# Designing an antibody Fv against a Candolleomyces DRBM domain-containing protein

The target, a DRBM domain-containing protein from Candolleomyces: MSDSTRDYIQMVHNQVAGSQWEHLPNRGSNLHAVRLLVNGVEQGRATATRRNTAKKIIAYAYLRGLGWVPRDEEMES

The starting Fv, numbered sequentially along each chain: VH: QVQLVQSGAEVKKPGSSVKVSCKASGYTDPIQGMHWVRQAPGQGLEWIGYILPYFGTTEYNQNFKDKATITADESTNTAYMELSSLRSEDTAFYFCARREEGYLYWGQGTTVTVSS VL: DIQLTQSPSSLSASVGDRVTMSCKSSQSLLLSFNGKNLLAWYQQKPGKAPKLLIYWGSTLQSGVPSRFSGSGSGTDFTLTISSLQPEDIATYYCHQMFIPLTFGGGTKLEIK

Modelled complex:
Amino acid sequence: MSDSTRDYIQMVHNQVAGSQWEHLPNRGSNLHAVRLLVNGVEQGRATATRRNTAKKIIAYAYLRGLGWVPRDEEMES
Amino acid sequence: QVQLVQSGAEVKKPGSSVKVSCKASGYTDPIQGMHWVRQAPGQGLEWIGYILPYFGTTEYNQNFKDKATITADESTNTAYMELSSLRSEDTAFYFCARREEGYLYWGQGTTVTVSS
Amino acid sequence: DIQLTQSPSSLSASVGDRVTMSCKSSQSLLLSFNGKNLLAWYQQKPGKAPKLLIYWGSTLQSGVPSRFSGSGSGTDFTLTISSLQPEDIATYYCHQMFIPLTFGGGTKLEIK
Repeated sequence: MSDSTRDYIQMVHNQVAGSQWEHLPNRGSNLHAVRLLVNGVEQGRATATRRNTAKKIIAYAYLRGLGWVPRDEEMES
Repeated sequence: QVQLVQSGAEVKKPGSSVKVSCKASGYTDPIQGMHWVRQAPGQGLEWIGYILPYFGTTEYNQNFKDKATITADESTNTAYMELSSLRSEDTAFYFCARREEGYLYWGQGTTVTVSS
Repeated sequence: DIQLTQSPSSLSASVGDRVTMSCKSSQSLLLSFNGKNLLAWYQQKPGKAPKLLIYWGSTLQSGVPSRFSGSGSGTDFTLTISSLQPEDIATYYCHQMFIPLTFGGGTKLEIK
């Protein structure tokens, strides 16, 4: 069984009302660009080689900023 | 230990603006949010909004989104809240509060008095 | 928005009494992925900032006397003072930390 407390994308989906993901154009780059909206207001953006990696970066930073999750050293360099 | 030190008391006239500062010292995590809360004299606590310094994004209580502007300067570990178009009903204590895991850690508060 | 209703609005008790006060939420405060309630209790004395007593619904903050405890889950929460002391005169607020943040209206505690 995986530890669901480390699925930050799913945590945002399940517990952040009004959350939506948007994929952004990223011209001149192989990276995917994504932003998180909460009730239509941008709450973070990131780029990464995979869309889910970009989402995970944003989801962690958002949840960490709200104090809902502890510091995760794997997510912070 | 985080210490939050707010700027001093302000006396302002109606129609003016005020900018309150909140300096964090000690260990700080740039991901953690900074909130602002007001308390009118003899009244309860009312959340104004917060800033997430990592992304520079803000979210406001709808009652304050045309009144308050929250900013931060990460180089000085200082958050700011500006109140515009001050009215007598804006007279209150204004607290900054750092978001911790499951709670808020509070600054000492700043009195803003708006009188003609 | 999540509304918090505290009761009673004021309370008078004698030193040594067991004191309880209630906080009821219009929605569940349970954060499903960690099983903890996103609710805190604060003590505020006149002219001072709120002081944290209890967080995650029932976790006692370091340095807070053990006579304070928090209980409940979901929508119904209780703050208990097992033996009231004179220095416990204050207003007590519950506070929930889903966005937007809201506070209860407070329970003002006085000593007889």

All structures and binding outcomes here come from computation, not measurement.

## CDR-H3 and CDR-H1

What happens when VH E101L replaces an acidic side chain in CDR-H3 with a hydrophobic one?

Predicted binding is improved, and this candidate becomes the incumbent, the design on which further changes are made. VH Glu101 forms a salt bridge with target Arg64 and rests against Pro70. Leucine gives up the bridge but covers both Val69 and Pro70, which suggests that fitting this nonpolar target loop is worth more than the charge pair.

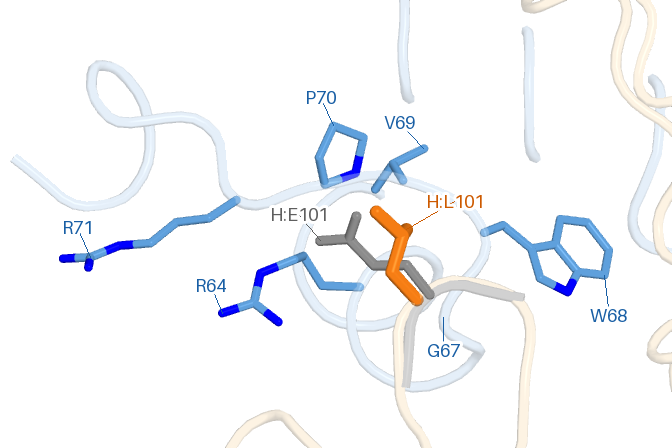
VH E101L near target Arg64, Val69 and Pro70, with the old side chain gray, the new one orange and target residues blue. Dashes in these pictures mark polar contacts in a single prediction; a bond that most other predictions lack is treated as absent in the text.

How does methionine compare at the same position, in VH L101M?

It is predicted to bind more weakly, so leucine stays. Methionine reaches target Gly67 and Trp68 as well as Val69 and Pro70, but VH Arg99 loses its contact with Gly67, and VL Trp56 its contact with Trp68. The longer, more flexible chain may gain its contacts at its neighbours' expense.

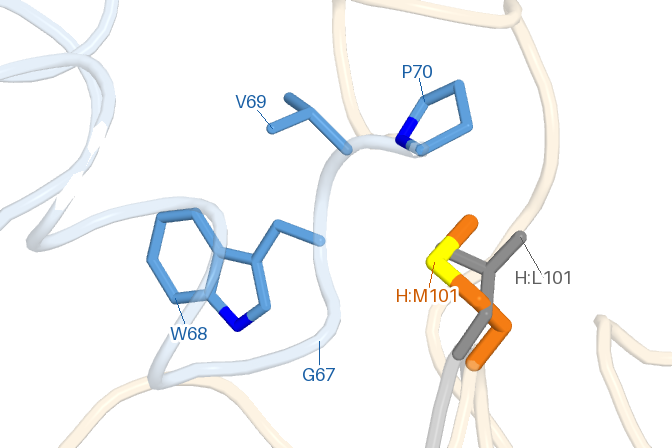
VH L101M beside target Gly67, Trp68, Val69 and Pro70.

What follows from combining VH I31R, T57V and L101S with VL L38A?

The result is a large predicted loss. In the incumbent, VH Ile31 lies against target Arg64, VH Thr57 hydrogen-bonds to Gln43, VH Leu101 covers Val69 and Pro70, and VL Leu38 meets Trp68. The candidate cannot be placed reliably on the target. Charge repulsion, a missing hydroxyl and reduced hydrophobic surface are all plausible causes, but none is isolated.

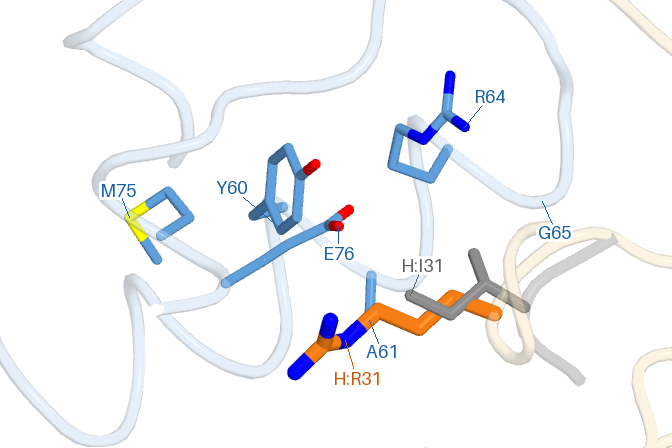
VH I31R with target Tyr60, Ala61, Arg64 and Glu76.

How do VH D29E and G102D fare alongside VL L31M and N34I?

Predicted binding is sharply reduced, and the modelled arrangement is too uncertain to read. Beforehand, VH Asp29 pairs with target Arg64, VH Gly102 shares a backbone hydrogen bond with Gly67, and VL Leu31 contacts Trp68, which VL Asn34 only grazes. Aspartate might crowd the close backbone approach, although any of the four changes could contribute.

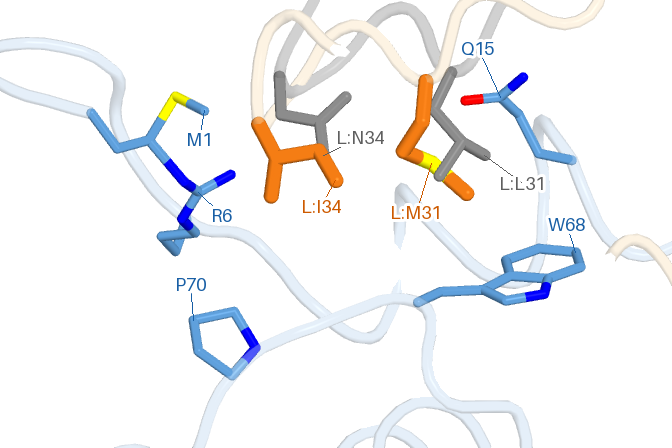
VL L31M and N34I, laid onto the earlier design's pose, near target Gln15, Trp68 and Pro70.

What does an aromatic ring do in CDR-H1, through VH I31Y?

This change is predicted to be beneficial and is carried forward. Isoleucine contacts only target Arg64, whereas tyrosine spans Tyr60, Ala61, Arg64 and Glu76. Its broad ring probably covers this helical surface more fully, with a hydroxyl that tolerates charged surroundings.

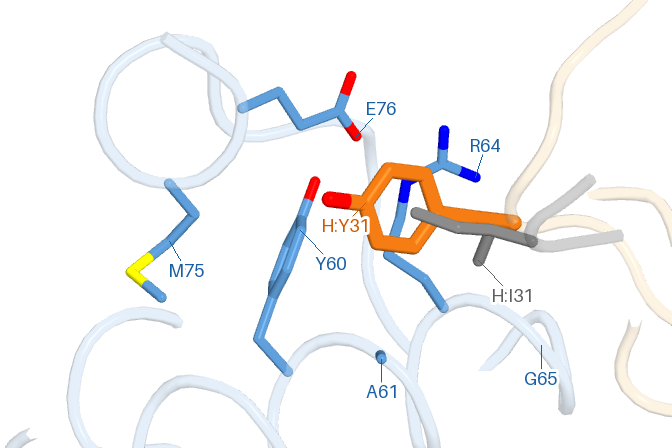
VH I31Y against target Tyr60, Ala61, Arg64 and Glu76.

## Around target Gln43 and the Trp68 loop

Does the branching of a CDR-L3 side chain matter in VL I99L?

Predicted binding is essentially unchanged, and the incumbent keeps isoleucine. Both isomers sit against target Leu66, so either seems to supply the nonpolar contact. A backbone hydrogen bond also appears between VH Tyr31 and target Gly65, without evident benefit.

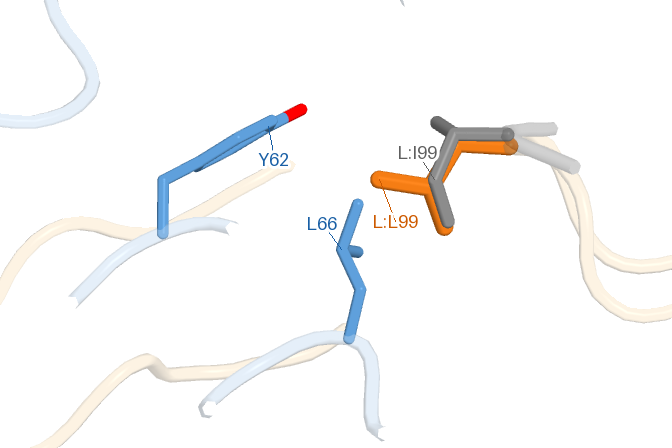
VL I99L beside target Tyr62 and Leu66.

What if VH L101Y puts a ring into CDR-H3?

The change is predicted to be neutral and is not adopted. Tyrosine retains leucine's contacts with target Val69 and Pro70 and adds Trp68. This patch apparently accepts a ring as readily as a branched aliphatic group, but does not reward the extra reach.

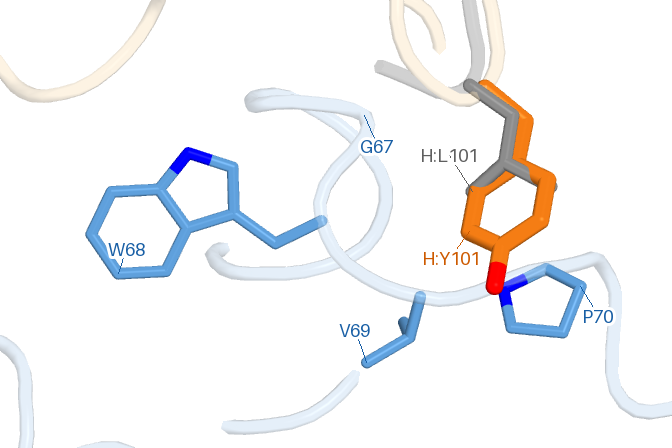
VH L101Y with target Trp68, Val69 and Pro70.

What is the joint effect of VH Y50Q and T57S with VL S32I and L38N?

Together they give a predicted gain, and all four enter the incumbent. VH Ser57 keeps threonine's hydrogen bond to target Gln43 and adds one to that residue's backbone. Nearby, VH Phe55 and Glu59 gain contact with Gln43, and VH Glu59 hydrogen-bonds to target Tyr62. VL Ile32 trades serine's side-chain hydrogen bond to target Gln15 for packing, while preserving the backbone bond.

There are losses too: VH Gln50 and VL Asn38 scarcely reach target Leu66 and Trp68, respectively, where their predecessors pack, and VL Leu31 leaves Gln15. The richer network around Gln43 may outweigh these, but no single change can take the credit.

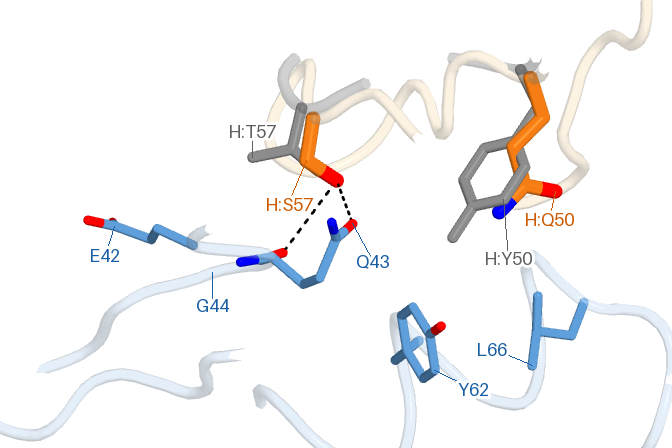
VH T57S and Y50Q near target Gln43, Tyr62 and Leu66.

How does a positive charge fare in CDR-H3, with VH L101R?

It is expected to hurt binding, and leucine is retained. Arginine still contacts target Val69 and Pro70 and adds Gly67, but the adjacent VH Gly102 loses its backbone hydrogen bond to Gly67. As with methionine, a long, flexible chain seems to disturb neighbouring interactions.

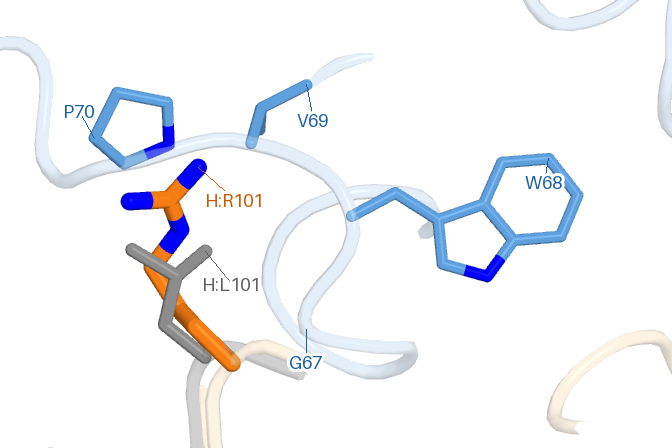
VH L101R beside target Gly67, Val69 and Pro70.

## CDR-L3, CDR-H3 and CDR-L2

On the light chain, what does VL L101M do?

Predicted binding stays about the same, so the incumbent stands. Neither leucine nor methionine makes a consistent target contact from this CDR-L3 position, which probably explains the indifference.

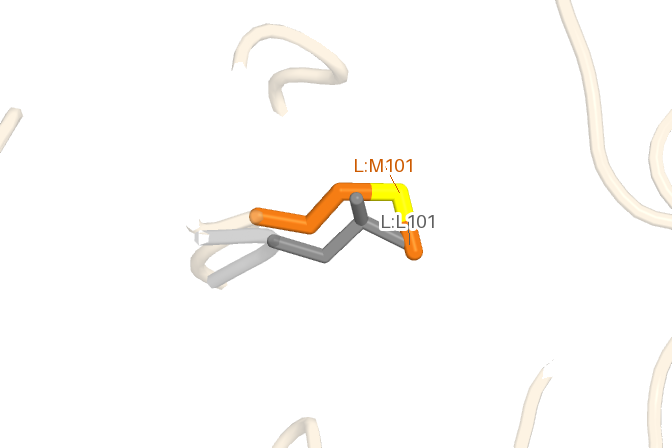
VL L101M, with no target residue close enough to draw.

And the reverse exchange nearby, VL M97L?

This too is predicted to be neutral, and methionine remains. Both residues hydrogen-bond to target Trp68 through their backbone, an interaction that a similar side chain can leave intact.

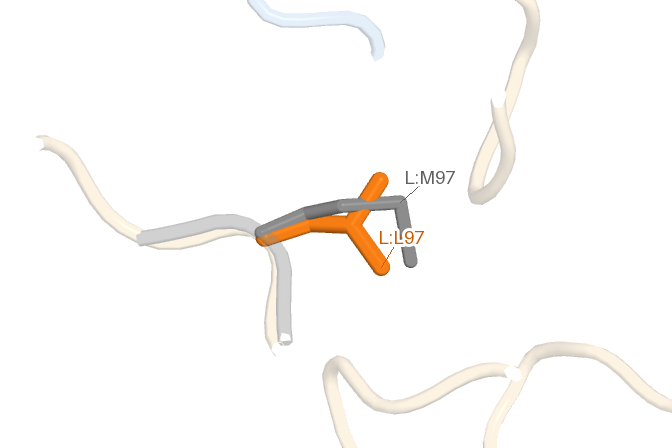
Close-up of VL M97L, without target residues in view.

What happens when VH G102V adds a branched side chain to CDR-H3?

Predicted binding is greatly reduced. Glycine shares a backbone hydrogen bond with target Gly67, whereas valine loses the bond and hardly reaches that residue. Glycine probably permits a close approach or a backbone shape that valine cannot match, and it stays.

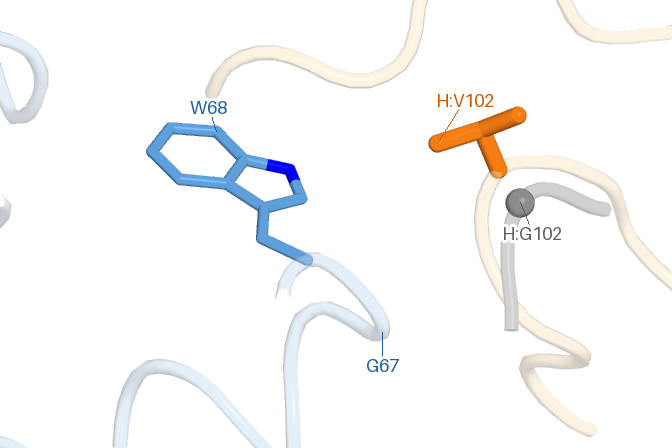
VH G102V next to target Gly67 and Trp68.

What comes of exchanging aromatic residues in CDR-L2, with VL W56Y?

The candidate is predicted to bind much more weakly and is set aside. VL Trp56 rests against target Trp68, but tyrosine finds no lasting contact. VL Phe33 also leaves Trp68, picking up target Thr5 and Pro70. The larger indole seems necessary to reach Trp68 and may help organize the aromatic cluster around it.

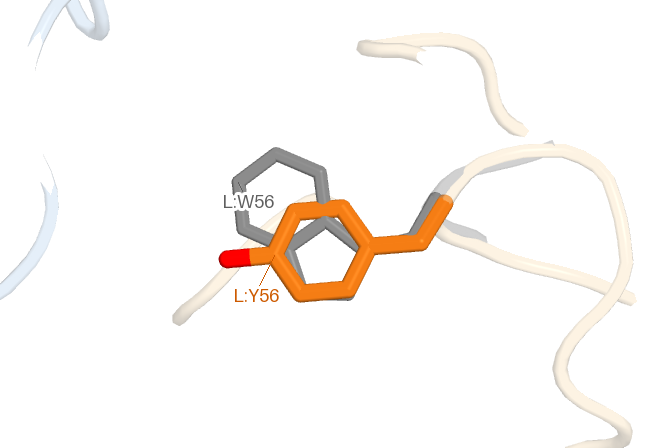
VL W56Y, with the old binder laid onto the new pose and no target residue near enough to draw.

## CDR-H2, CDR-L1 and their neighbours

How does the incumbent respond to VH G33S, Q50D and E59Q together with VL L31F?

There is no clear predicted gain or loss, and none of the changes is kept. VH Ser33 preserves the backbone bond to target Gly65 and adds a side-chain bond and packing. VH Asp50 remains marginal at Leu66, and VH Gln59 reproduces glutamate's contacts with Gln43 and Tyr62.

VL Phe31 extends from target Trp68 to Met11 and Gln15, and VL Phe98 also gains Gln15. However, VL Phe33 exchanges target Trp68 and Val69 for Gln10 and Asn14, so the gains and losses may cancel.

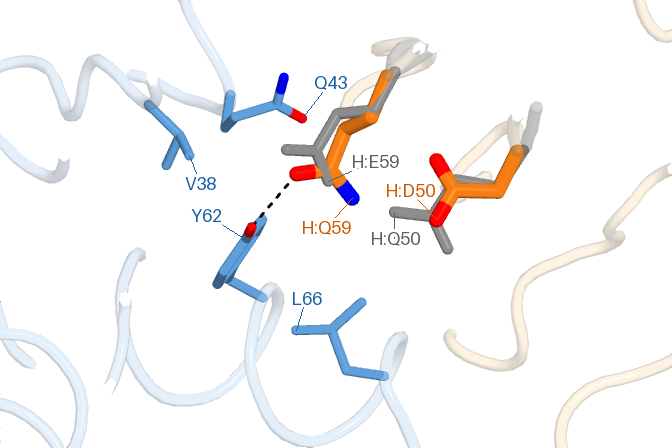
VH E59Q and Q50D with target Gln43, Tyr62 and Leu66.

Does added bulk in CDR-L1 make a difference in VL L39F?

Predicted binding is effectively unchanged, and leucine stays. Neither side chain holds a contact with the target, and the Fv appears to accommodate the ring.

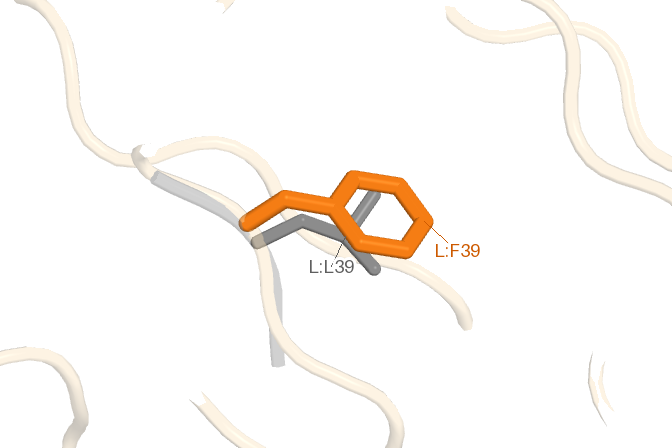
VL L39F, with no target residue within drawing range.

What does VH L52D do by placing a carboxylate in CDR-H2?

It brings a large predicted loss and is discarded. Leucine lies against target Tyr62 and Gly65, while aspartate merely brushes Ala61. Hydrogen bonds also disappear from VH Gly33 to Gly65 and from VH Ser57 and Thr58 to Gln43. A short, charged group is probably costly to bury here, and the lost packing may loosen the surrounding bonds.

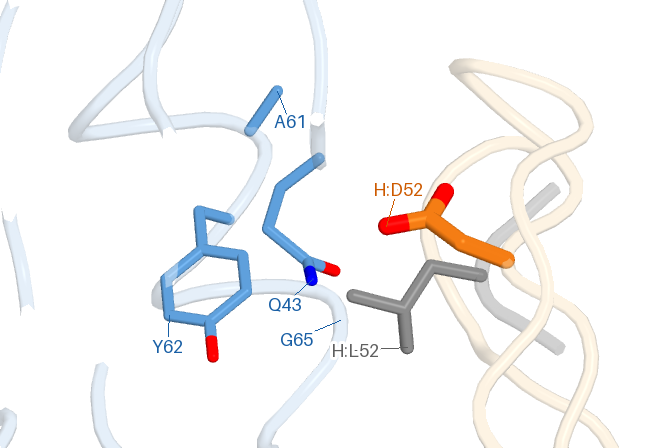
VH L52D near target Gln43, Ala61, Tyr62 and Gly65.

What results from VH D29N combined with VL I32M, F33Y and F98A?

The set is expected to hurt binding severely, and no dependable complex emerges. In the incumbent, VH Asp29 forms the salt bridge with target Arg64, VL Ile32 engages Gln15, VL Phe33 contacts Met11, Trp68 and Val69, and VL Phe98 meets Trp68. Removing a charge and an aromatic ring could explain the loss, but the four effects cannot be separated.

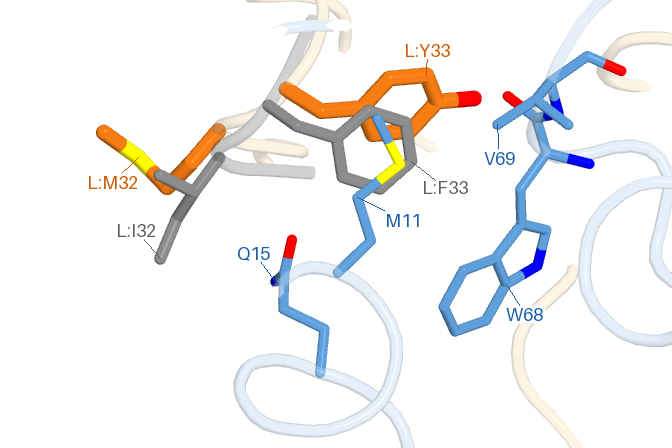
VL F33Y and I32M, laid onto the earlier design's pose, near target Met11, Gln15, Trp68 and Val69.

## The whole interface

The best design carries VH I31Y, Y50Q, T57S and E101L with VL S32I and L38N. Its interface is modelled with confidence, and it is predicted to bind far more tightly than the start.

Its sequence is: VH: QVQLVQSGAEVKKPGSSVKVSCKASGYTDPYQGMHWVRQAPGQGLEWIGQILPYFGSTEYNQNFKDKATITADESTNTAYMELSSLRSEDTAFYFCARRELGYLYWGQGTTVTVSS VL: DIQLTQSPSSLSASVGDRVTMSCKSSQSLLLIFNGKNNLAWYQQKPGKAPKLLIYWGSTLQSGVPSRFSGSGSGTDFTLTISSLQPEDIATYYCHQMFIPLTFGGGTKLEIK

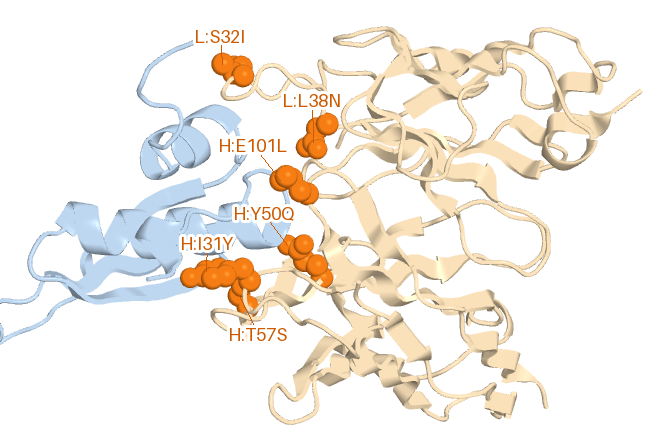
The final complex, with the target pale blue, the binder pale orange and side chains that differ from the start as orange spheres.

Along the target helix from Tyr60 to Leu66, the predictions favor a broad aromatic residue at VH 31 and a hydrophobic leucine at VH 52. VH Asp29 supplies a salt bridge to Arg64, though it is never tested alone. Target Gln43 takes hydrogen bonds from CDR-H2, where VH Ser57 is supported only as part of a group of changes.

At the target loop from Gly67 to Pro70, they favor glycine at VH 102, leucine or tyrosine at VH 101, and tryptophan at VL 56, which joins VL Leu31, Phe33 and Phe98 around target Trp68. The hydrophobic exchanges tried at VL 39, 97, 99 and 101 make little predicted difference.

The predictions argue against aspartate at VH 52, bulk at VH 102, a smaller ring at VL 56, and charged or long, flexible chains at VH 101. Extra contacts appear to be of little use when they displace those a neighbour already makes.